# Side-chain changes in a minibinder against a phosphoesterase

Target, phosphoesterase: MMSAKLKNKDNFLVGVISDTHGLLRPGIAKIFNGTDLIIHAGDVDRPNILEALREIAPVTAVRGNMDYGEWANKLPVTEIIEIGNVCLYMFHNPYQLDLDPGAAGFAAVINGHTHNPFVEKKNGVLFLNPGSAGPKRGDYPVTVSLLHIRGSDLDAQIIQMDE

Starting minibinder: NEREEKRKELAKKIRKIFLKIYRARGRILDLQNEYDRKASEGDGGSEESQKELAEILRKIEKYKEEVRKLKKELRELEAEEAAQ

Co-folded model of the target and the binder:
Amino acid sequence: MMSAKLKNKDNFLVGVISDTHGLLRPGIAKIFNGTDLIIHAGDVDRPNILEALREIAPVTAVRGNMDYGEWANKLPVTEIIEIGNVCLYMFHNPYQLDLDPGAAGFAAVINGHTHNPFVEKKNGVLFLNPGSAGPKRGDYPVTVSLLHIRGSDLDAQIIQMDE
Amino acid sequence: NEREEKRKELAKKIRKIFLKIYRARGRILDLQNEYDRKASEGDGGSEESQKELAEILRKIEKYKEEVRKLKKELRELEAEEAAQ
Repeated sequence: MMSAKLKNKDNFLVGVISDTHGLLRPGIAKIFNGTDLIIHAGDVDRPNILEALREIAPVTAVRGNMDYGEWANKLPVTEIIEIGNVCLYMFHNPYQLDLDPGAAGFAAVINGHTHNPFVEKKNGVLFLNPGSAGPKRGDYPVTVSLLHIRGSDLDAQIIQMDE
Repeated sequence: NEREEKRKELAKKIRKIFLKIYRARGRILDLQNEYDRKASEGDGGSEESQKELAEILRKIEKYKEEVRKLKKELRELEAEEAAQ
């Protein structure tokens, strides 16, 4: 499966979403309008979520711990995303990372699982969790992220959704 | 330059090993869950049940050995990078 056709650009916009748990909010299409790629960091829960996201942009997804069934077995547990001049590494549970992504030359590591939106650069690697776009849980906000790629520079923006 | 190209090629090799390690770990987890399920469901004393459980353990050990080999290869690539 080919990712988006991204070869003739210097700047890229990536929609980052996770932990939808079977819910795709109507505001997603507006927020992700114009993205070159949407990446889903797992816990999709229903395959129609990915189908709906594909109406907006090409989609790459990984399998979360709540993704069951034959459709989910086709999702990889981890994915490398090559876009422009950078490589991103994605898998669902951040607590499973025990190798050095900087040594691998990854510009970013993208996770879900915790439902806690998170952006931090550490040792030249951007660590991004878009939070949960699914049903609201306690005091955690409902969020997604936009990842801007400009050459080798990455900038991530957490976007809180009303509903 | 040649040094920068070498560094990029080493990073590529390291990324492939990352992918292989995490995929193998996913298979180990799936097999561990299968083992636990069969051990709790079955009549754990039958010879056929014991044979099935033993086969799952052999597959787990195979994947664990694969991870050990990949980690060794990773250390070698990291040493090669440091020598650059």

All structures and changes in binding described here were predicted by computer, and none was measured in the laboratory.

## Trial 1: Leu19Met

Leu19, in the binder's first helix, lay against the target's Ile80 and was changed to methionine. Predicted binding stayed about the same, so the starting design remained the reference, the best so far and the basis of the next trial. Methionine also met Ile80, suggesting that either aliphatic side chain could serve here.

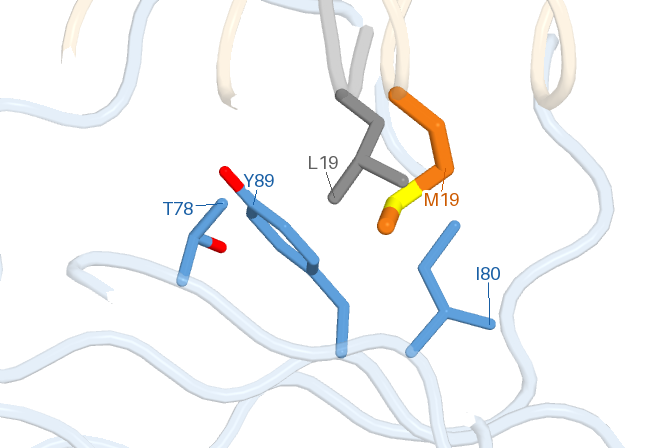
Leu19Met beside target Thr78, Ile80 and Tyr89, with the old side chain in gray, the new one in orange and target residues in blue. Dashes in these pictures mark polar contacts in a single prediction; the text follows the consensus of the predictions, so the two can differ.

## Trial 2: Ile14Ser

Serine replaced Ile14, a first-helix residue that rested on Ala103 and Ala104 in a target helix. The prediction was essentially unchanged, and isoleucine was retained. Serine touched only Ala104, while a salt bridge appeared between binder Arg23 and target Glu79. Either the lost packing mattered little or the new ion pair offset it.

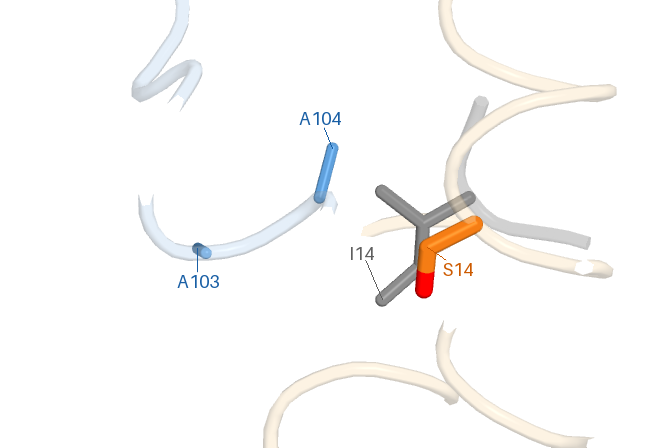
Ile14Ser with target Ala103 and Ala104.

## Trial 3: Ala11Val

Ala11 of the first helix, which only grazed target Ala103, Ala104 and Gly105, became valine. The change was neutral in the prediction and was not kept. Valine settled against Ala104, but binder Arg15 lost its packing there, so one contact may simply have been traded for another.

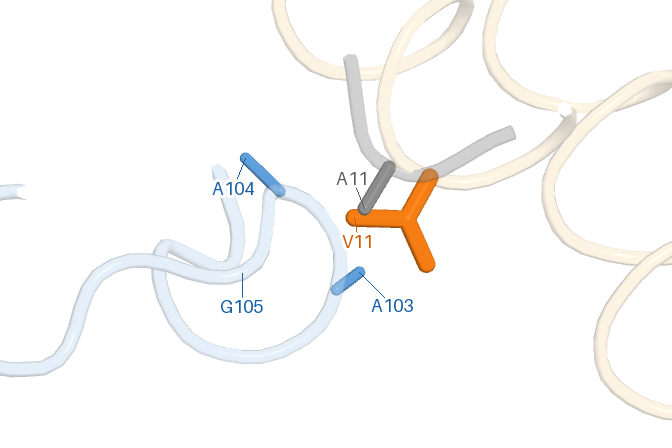
Ala11Val next to target Ala103, Ala104 and Gly105.

## Trial 4: Arg25Glu

Further along the first helix, Arg25 formed a salt bridge with Asp98 in a target loop. Changing it to glutamate brought a predicted loss, and the reference stood. The variant could not be placed reliably on the target. Reversing the charge presumably turned an attraction into repulsion between carboxylates.

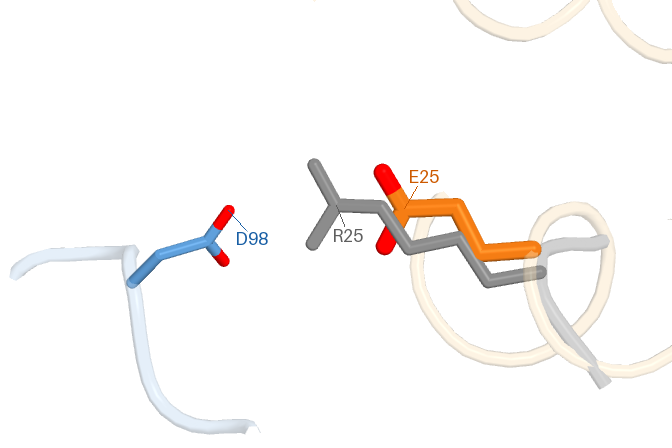
Arg25Glu and target Asp98, with the variant superimposed on the reference pose.

## Trial 5: Ile21Glu

Glutamate took the place of Ile21, a first-helix residue in contact with target Leu99. A loss was predicted, and the change was dropped. No dependable binding geometry emerged, but a charged group is costly to withdraw from water and was probably a poor partner for the leucine.

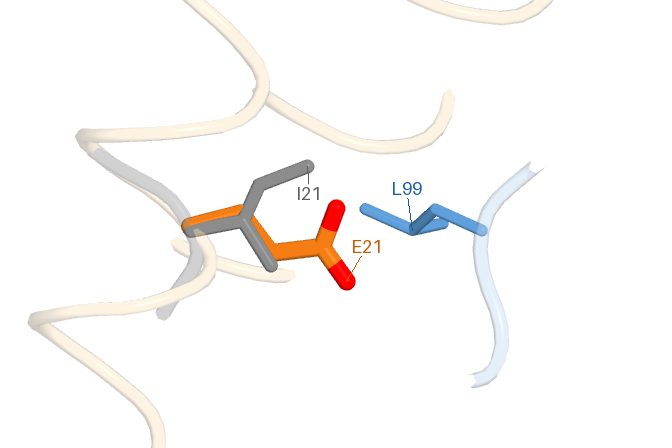
Ile21Glu beside target Leu99, overlaid on the reference pose.

## Trial 6: Leu19Phe/Glu81Asp

Binder Leu19, which touched target Ile80, became phenylalanine, while Glu81 in the second helix, which brushed target Ala103, became aspartate. Together they gave a predicted loss and were set aside. The modelled arrangement was uncertain. A rigid ring may have fitted less well beside Ile80 than leucine or methionine, though aspartate's weaker preference for helices could also have contributed.

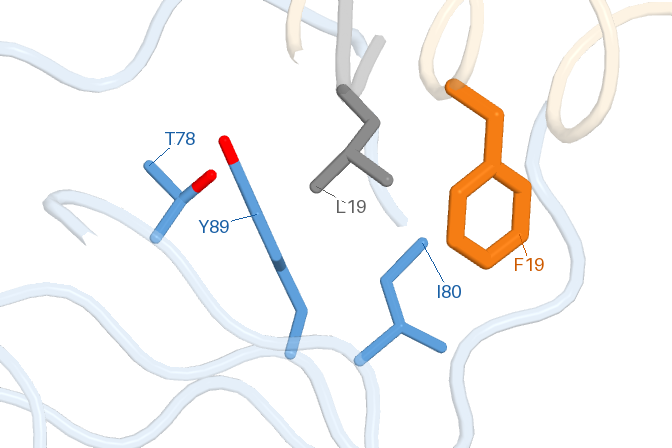
Leu19Phe near target Thr78, Ile80 and Tyr89.

## Trial 7: Phe18Asp/Tyr22Phe

In the first helix, Phe18 became aspartate and Tyr22 became phenylalanine. Phe18 had nestled among target Leu99, Asp100, Pro101 and Phe106. Tyr22 had contacted target Thr78, Tyr89, Gln96, Leu97 and Leu99, with hydrogen bonds to the backbone of Gln96 and Asp98 and to the Asp98 side chain.

The predicted loss was large, and neither change was kept. The complex was too uncertain for contacts to be assigned. Placing a carboxylate in a largely nonpolar site was a plausible cause, but this trial could not separate that from removing the tyrosine hydroxyl.

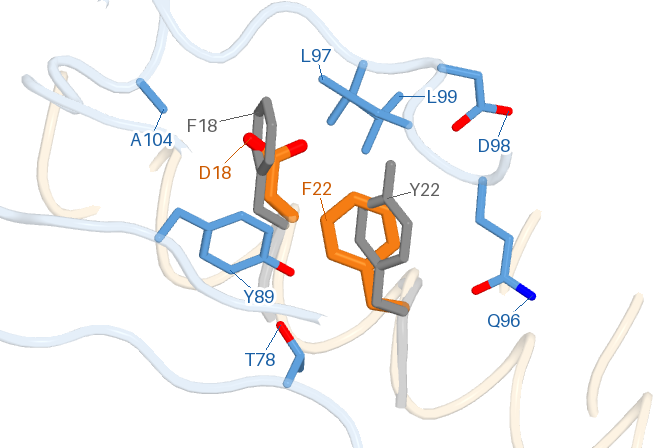
Phe18Asp/Tyr22Phe laid over the reference pose, among target Thr78, Tyr89, Gln96, Leu97, Asp98, Leu99 and Ala104.

## Trial 8: Ala11Tyr

Binder Ala11, just within reach of target Ala103, Ala104 and Gly105, was changed to tyrosine. This produced a predicted gain, and the variant became the reference. Tyrosine lay against that whole stretch, and binder Arg15 gained a hydrogen bond to the Gly105 backbone. Such small residues leave the main chain accessible, and a broad ring probably covered it better than alanine or valine could.

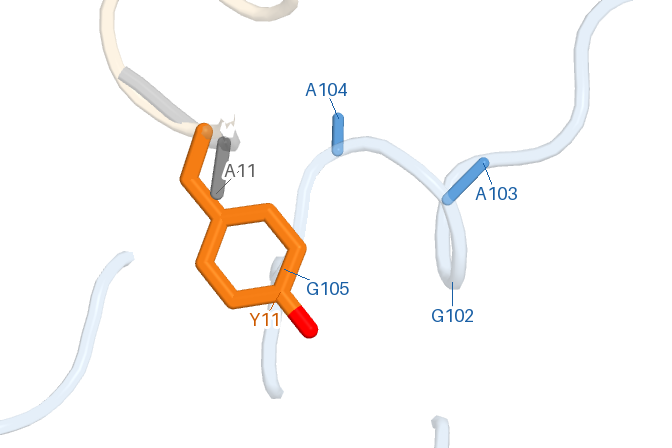
Ala11Tyr with target Gly102, Ala103, Ala104 and Gly105.

## Trial 9: Gly26Ser

Gly26 in the first helix had no lasting contact with the target and was replaced by serine. A gain was predicted, so Ser26 joined Tyr11 in the reference. Serine reached Val77 in a target loop, while binder Tyr22 lost its hydrogen bond to the side chain of target Asp98. The added packing may explain the gain, and replacing a flexible glycine may also have steadied the helix.

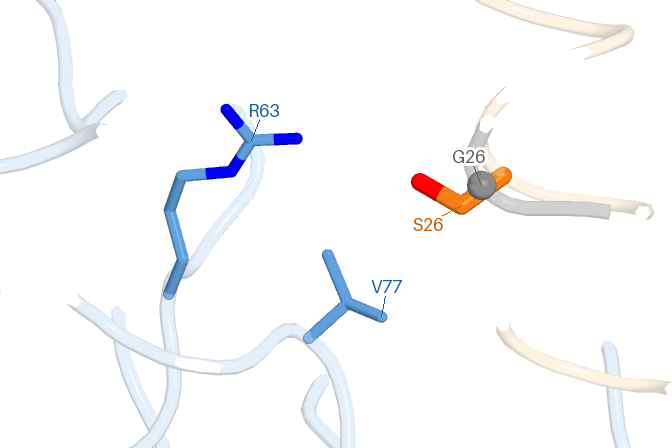
Gly26Ser near target Arg63 and Val77.

## Trial 10: Tyr22Phe/Glu81Gly

Binder Tyr22 became phenylalanine, and Glu81 in the second helix became glycine. In the reference, Tyr22 touched target Thr78, Tyr89, Gln96 and Leu99 and hydrogen-bonded to the backbone of Gln96 and Asp98. Glu81 made no persistent contact.

The pair gave a large predicted gain, and both changes were carried forward. Phe22 gave up the hydrogen bonds and Leu99, kept Thr78, Tyr89 and Gln96, and added target Phe91 and Leu97. Gly81 did not engage the target. Without its hydroxyl, the ring may have seated better among nonpolar side chains, although neither change was tried alone and the credit cannot be assigned. The result also pointed to Asp18 as the likelier cause of the loss in trial 7.

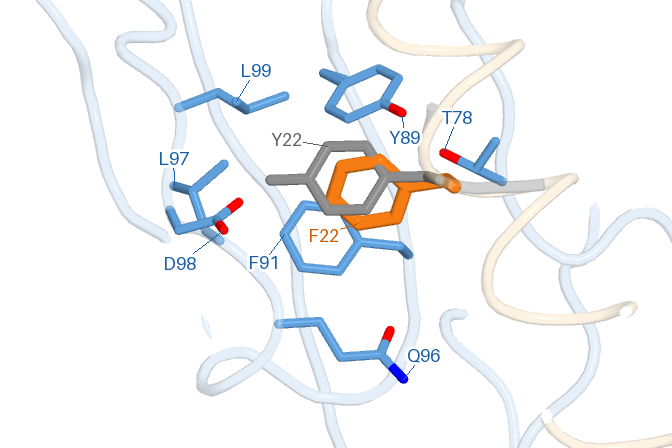
Tyr22Phe among target Thr78, Tyr89, Phe91, Gln96, Leu97, Asp98 and Leu99.

## Trial 11: Arg15Gln

Glutamine replaced Arg15 of the first helix, which lay along target Ile80, Cys87 and Phe106 and hydrogen-bonded to the backbone of Ala104 and Gly105. A large predicted loss followed, and arginine stayed.

Glutamine touched Ile80, Ala104 and Phe106 and kept the bond to Ala104, but lost Cys87 and the bond to Gly105. Elsewhere, binder Tyr11 parted from target Ala103, binder Phe22 exchanged target Tyr89 for Val77, and binder Leu19 reached target Thr78. Arginine's length and its guanidinium group, well suited to the carbonyls at the end of a target helix, probably held the binder in register.

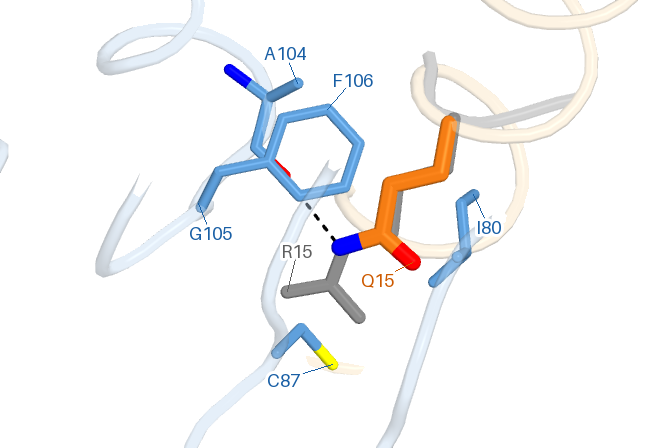
Arg15Gln with target Ile80, Cys87, Ala104, Gly105 and Phe106.

## Trial 12: Ile14Arg

Binder Ile14, still resting on target Ala103 and Ala104, was changed to arginine. The result was a large predicted loss, leaving the reference as it was. No trustworthy placement was found. Since serine had been tolerated in the starting design, arginine's bulk or charge was a likelier cause than the absence of isoleucine.

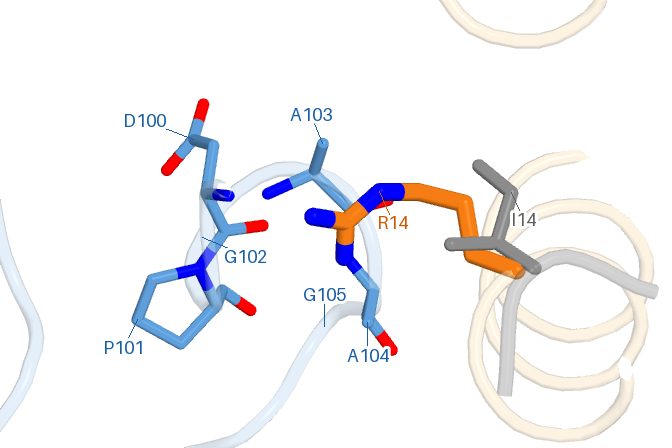
Ile14Arg superimposed on the reference pose, beside the target segment from Asp100 to Gly105.

## Trial 13: Leu19Tyr

Tyrosine was substituted for binder Leu19, the neighbor of target Ile80. It led to a predicted loss and was discarded. The ring touched the target's Met1 instead of Ile80. Taken with the methionine and phenylalanine variants, this suggested that the space beside Ile80 suited an aliphatic chain better than an aromatic ring.

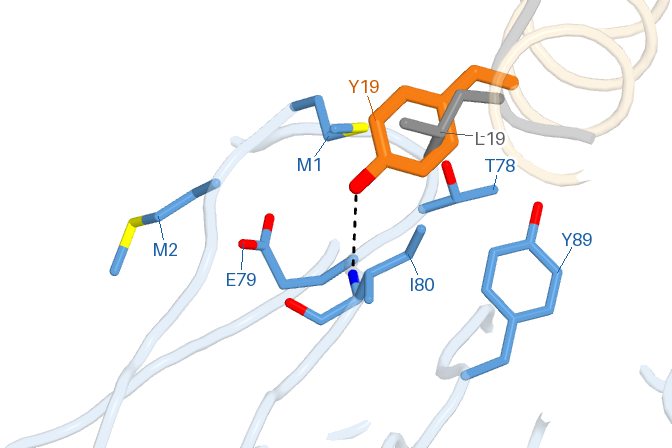
Leu19Tyr with target Met1, Met2, Thr78, Glu79, Ile80 and Tyr89.

## Trial 14: Phe18Leu

Binder Phe18, now surrounded by target Tyr89, Leu99, Asp100, Pro101, Ala104 and Phe106, became leucine. The prediction showed a large loss, and phenylalanine was retained. Leucine's contacts could not be established with confidence. Hydrophobicity alone was apparently insufficient, perhaps because the site needed the size and flat face of the ring.

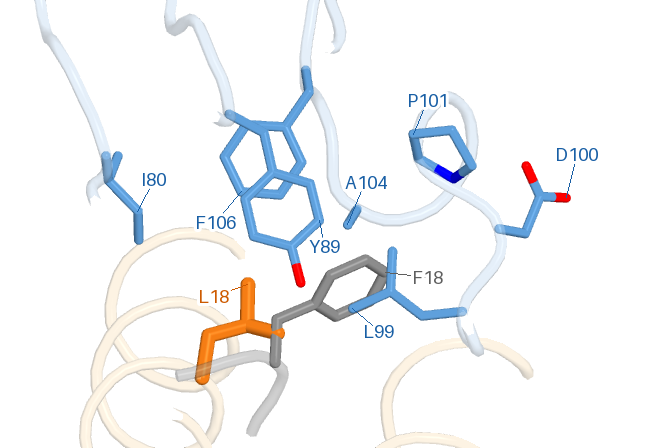
Phe18Leu amid target Ile80, Tyr89, Leu99, Asp100, Pro101, Ala104 and Phe106.

## Trial 15: Phe18Asn

Asparagine replaced binder Phe18 in the same site, lined by target residues including Tyr89, Leu99 and Phe106. Here too the predicted loss was large, and the reference was unchanged. The mode of binding was unresolved, but a small polar amide would probably have left the site underfilled and found few hydrogen-bond partners.

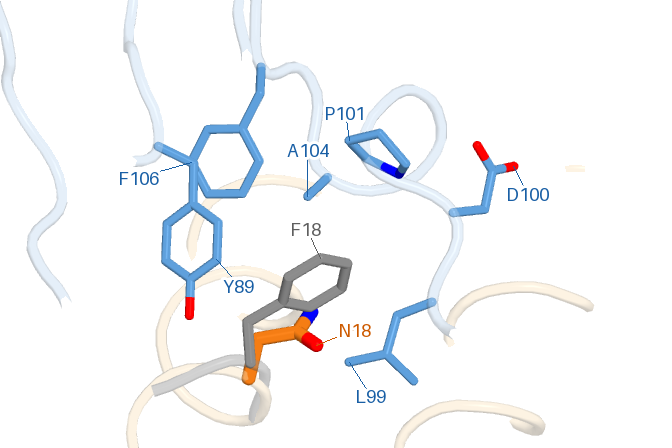
Phe18Asn overlaid on the reference pose, with target Tyr89, Leu99, Asp100, Pro101, Ala104 and Phe106.

## The resulting design and the target's preferences

The best design was that of trial 10, carrying Ala11Tyr/Tyr22Phe/Gly26Ser/Glu81Gly. It showed a large predicted gain over the start, and its interface was modelled with confidence.

Final minibinder: NEREEKRKELYKKIRKIFLKIFRARSRILDLQNEYDRKASEGDGGSEESQKELAEILRKIEKYKEEVRKLKKELRELEAEGAAQ

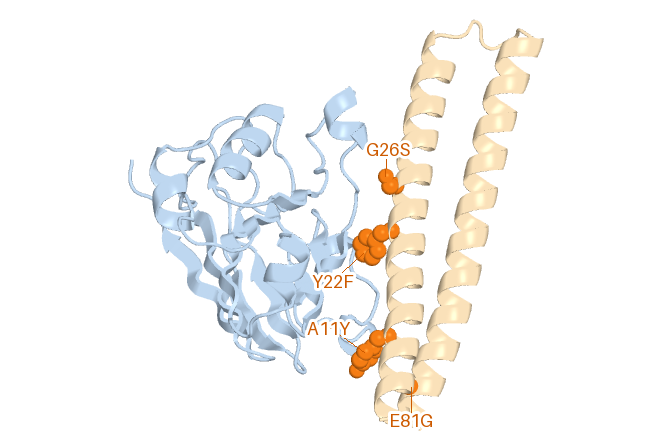
The final complex, with the target in pale blue, the binder in pale orange and side chains that differ from the start as orange spheres.

The predictions favored an interface carried by the binder's first helix. At its center they favored phenylalanine at position 18, among target Tyr89, Leu99 and Phe106, and arginine at 15, reaching the backbone of target Ala104 and Gly105. Phenylalanine at 22, against target Tyr89 and Phe91, belonged to the best combination, though its gain was seen only together with Gly81.

Around this center, the preferred binder residues were tyrosine at 11 over target Ala103 to Gly105, an aliphatic chain at 19 beside Ile80, nonpolar isoleucine at 21 against Leu99, positively charged arginine at 25 facing Asp98, and serine at 26 next to Val77. In the second helix, Lys71 paired with target Asp98, Leu74 met Leu99 and Glu78 touched Ala103, but none of these binder positions was varied.

The predictions argued against smaller or polar residues at binder position 18, glutamine at 15, arginine at 14, negative charge at 21 or 25, and probably any aromatic ring at 19.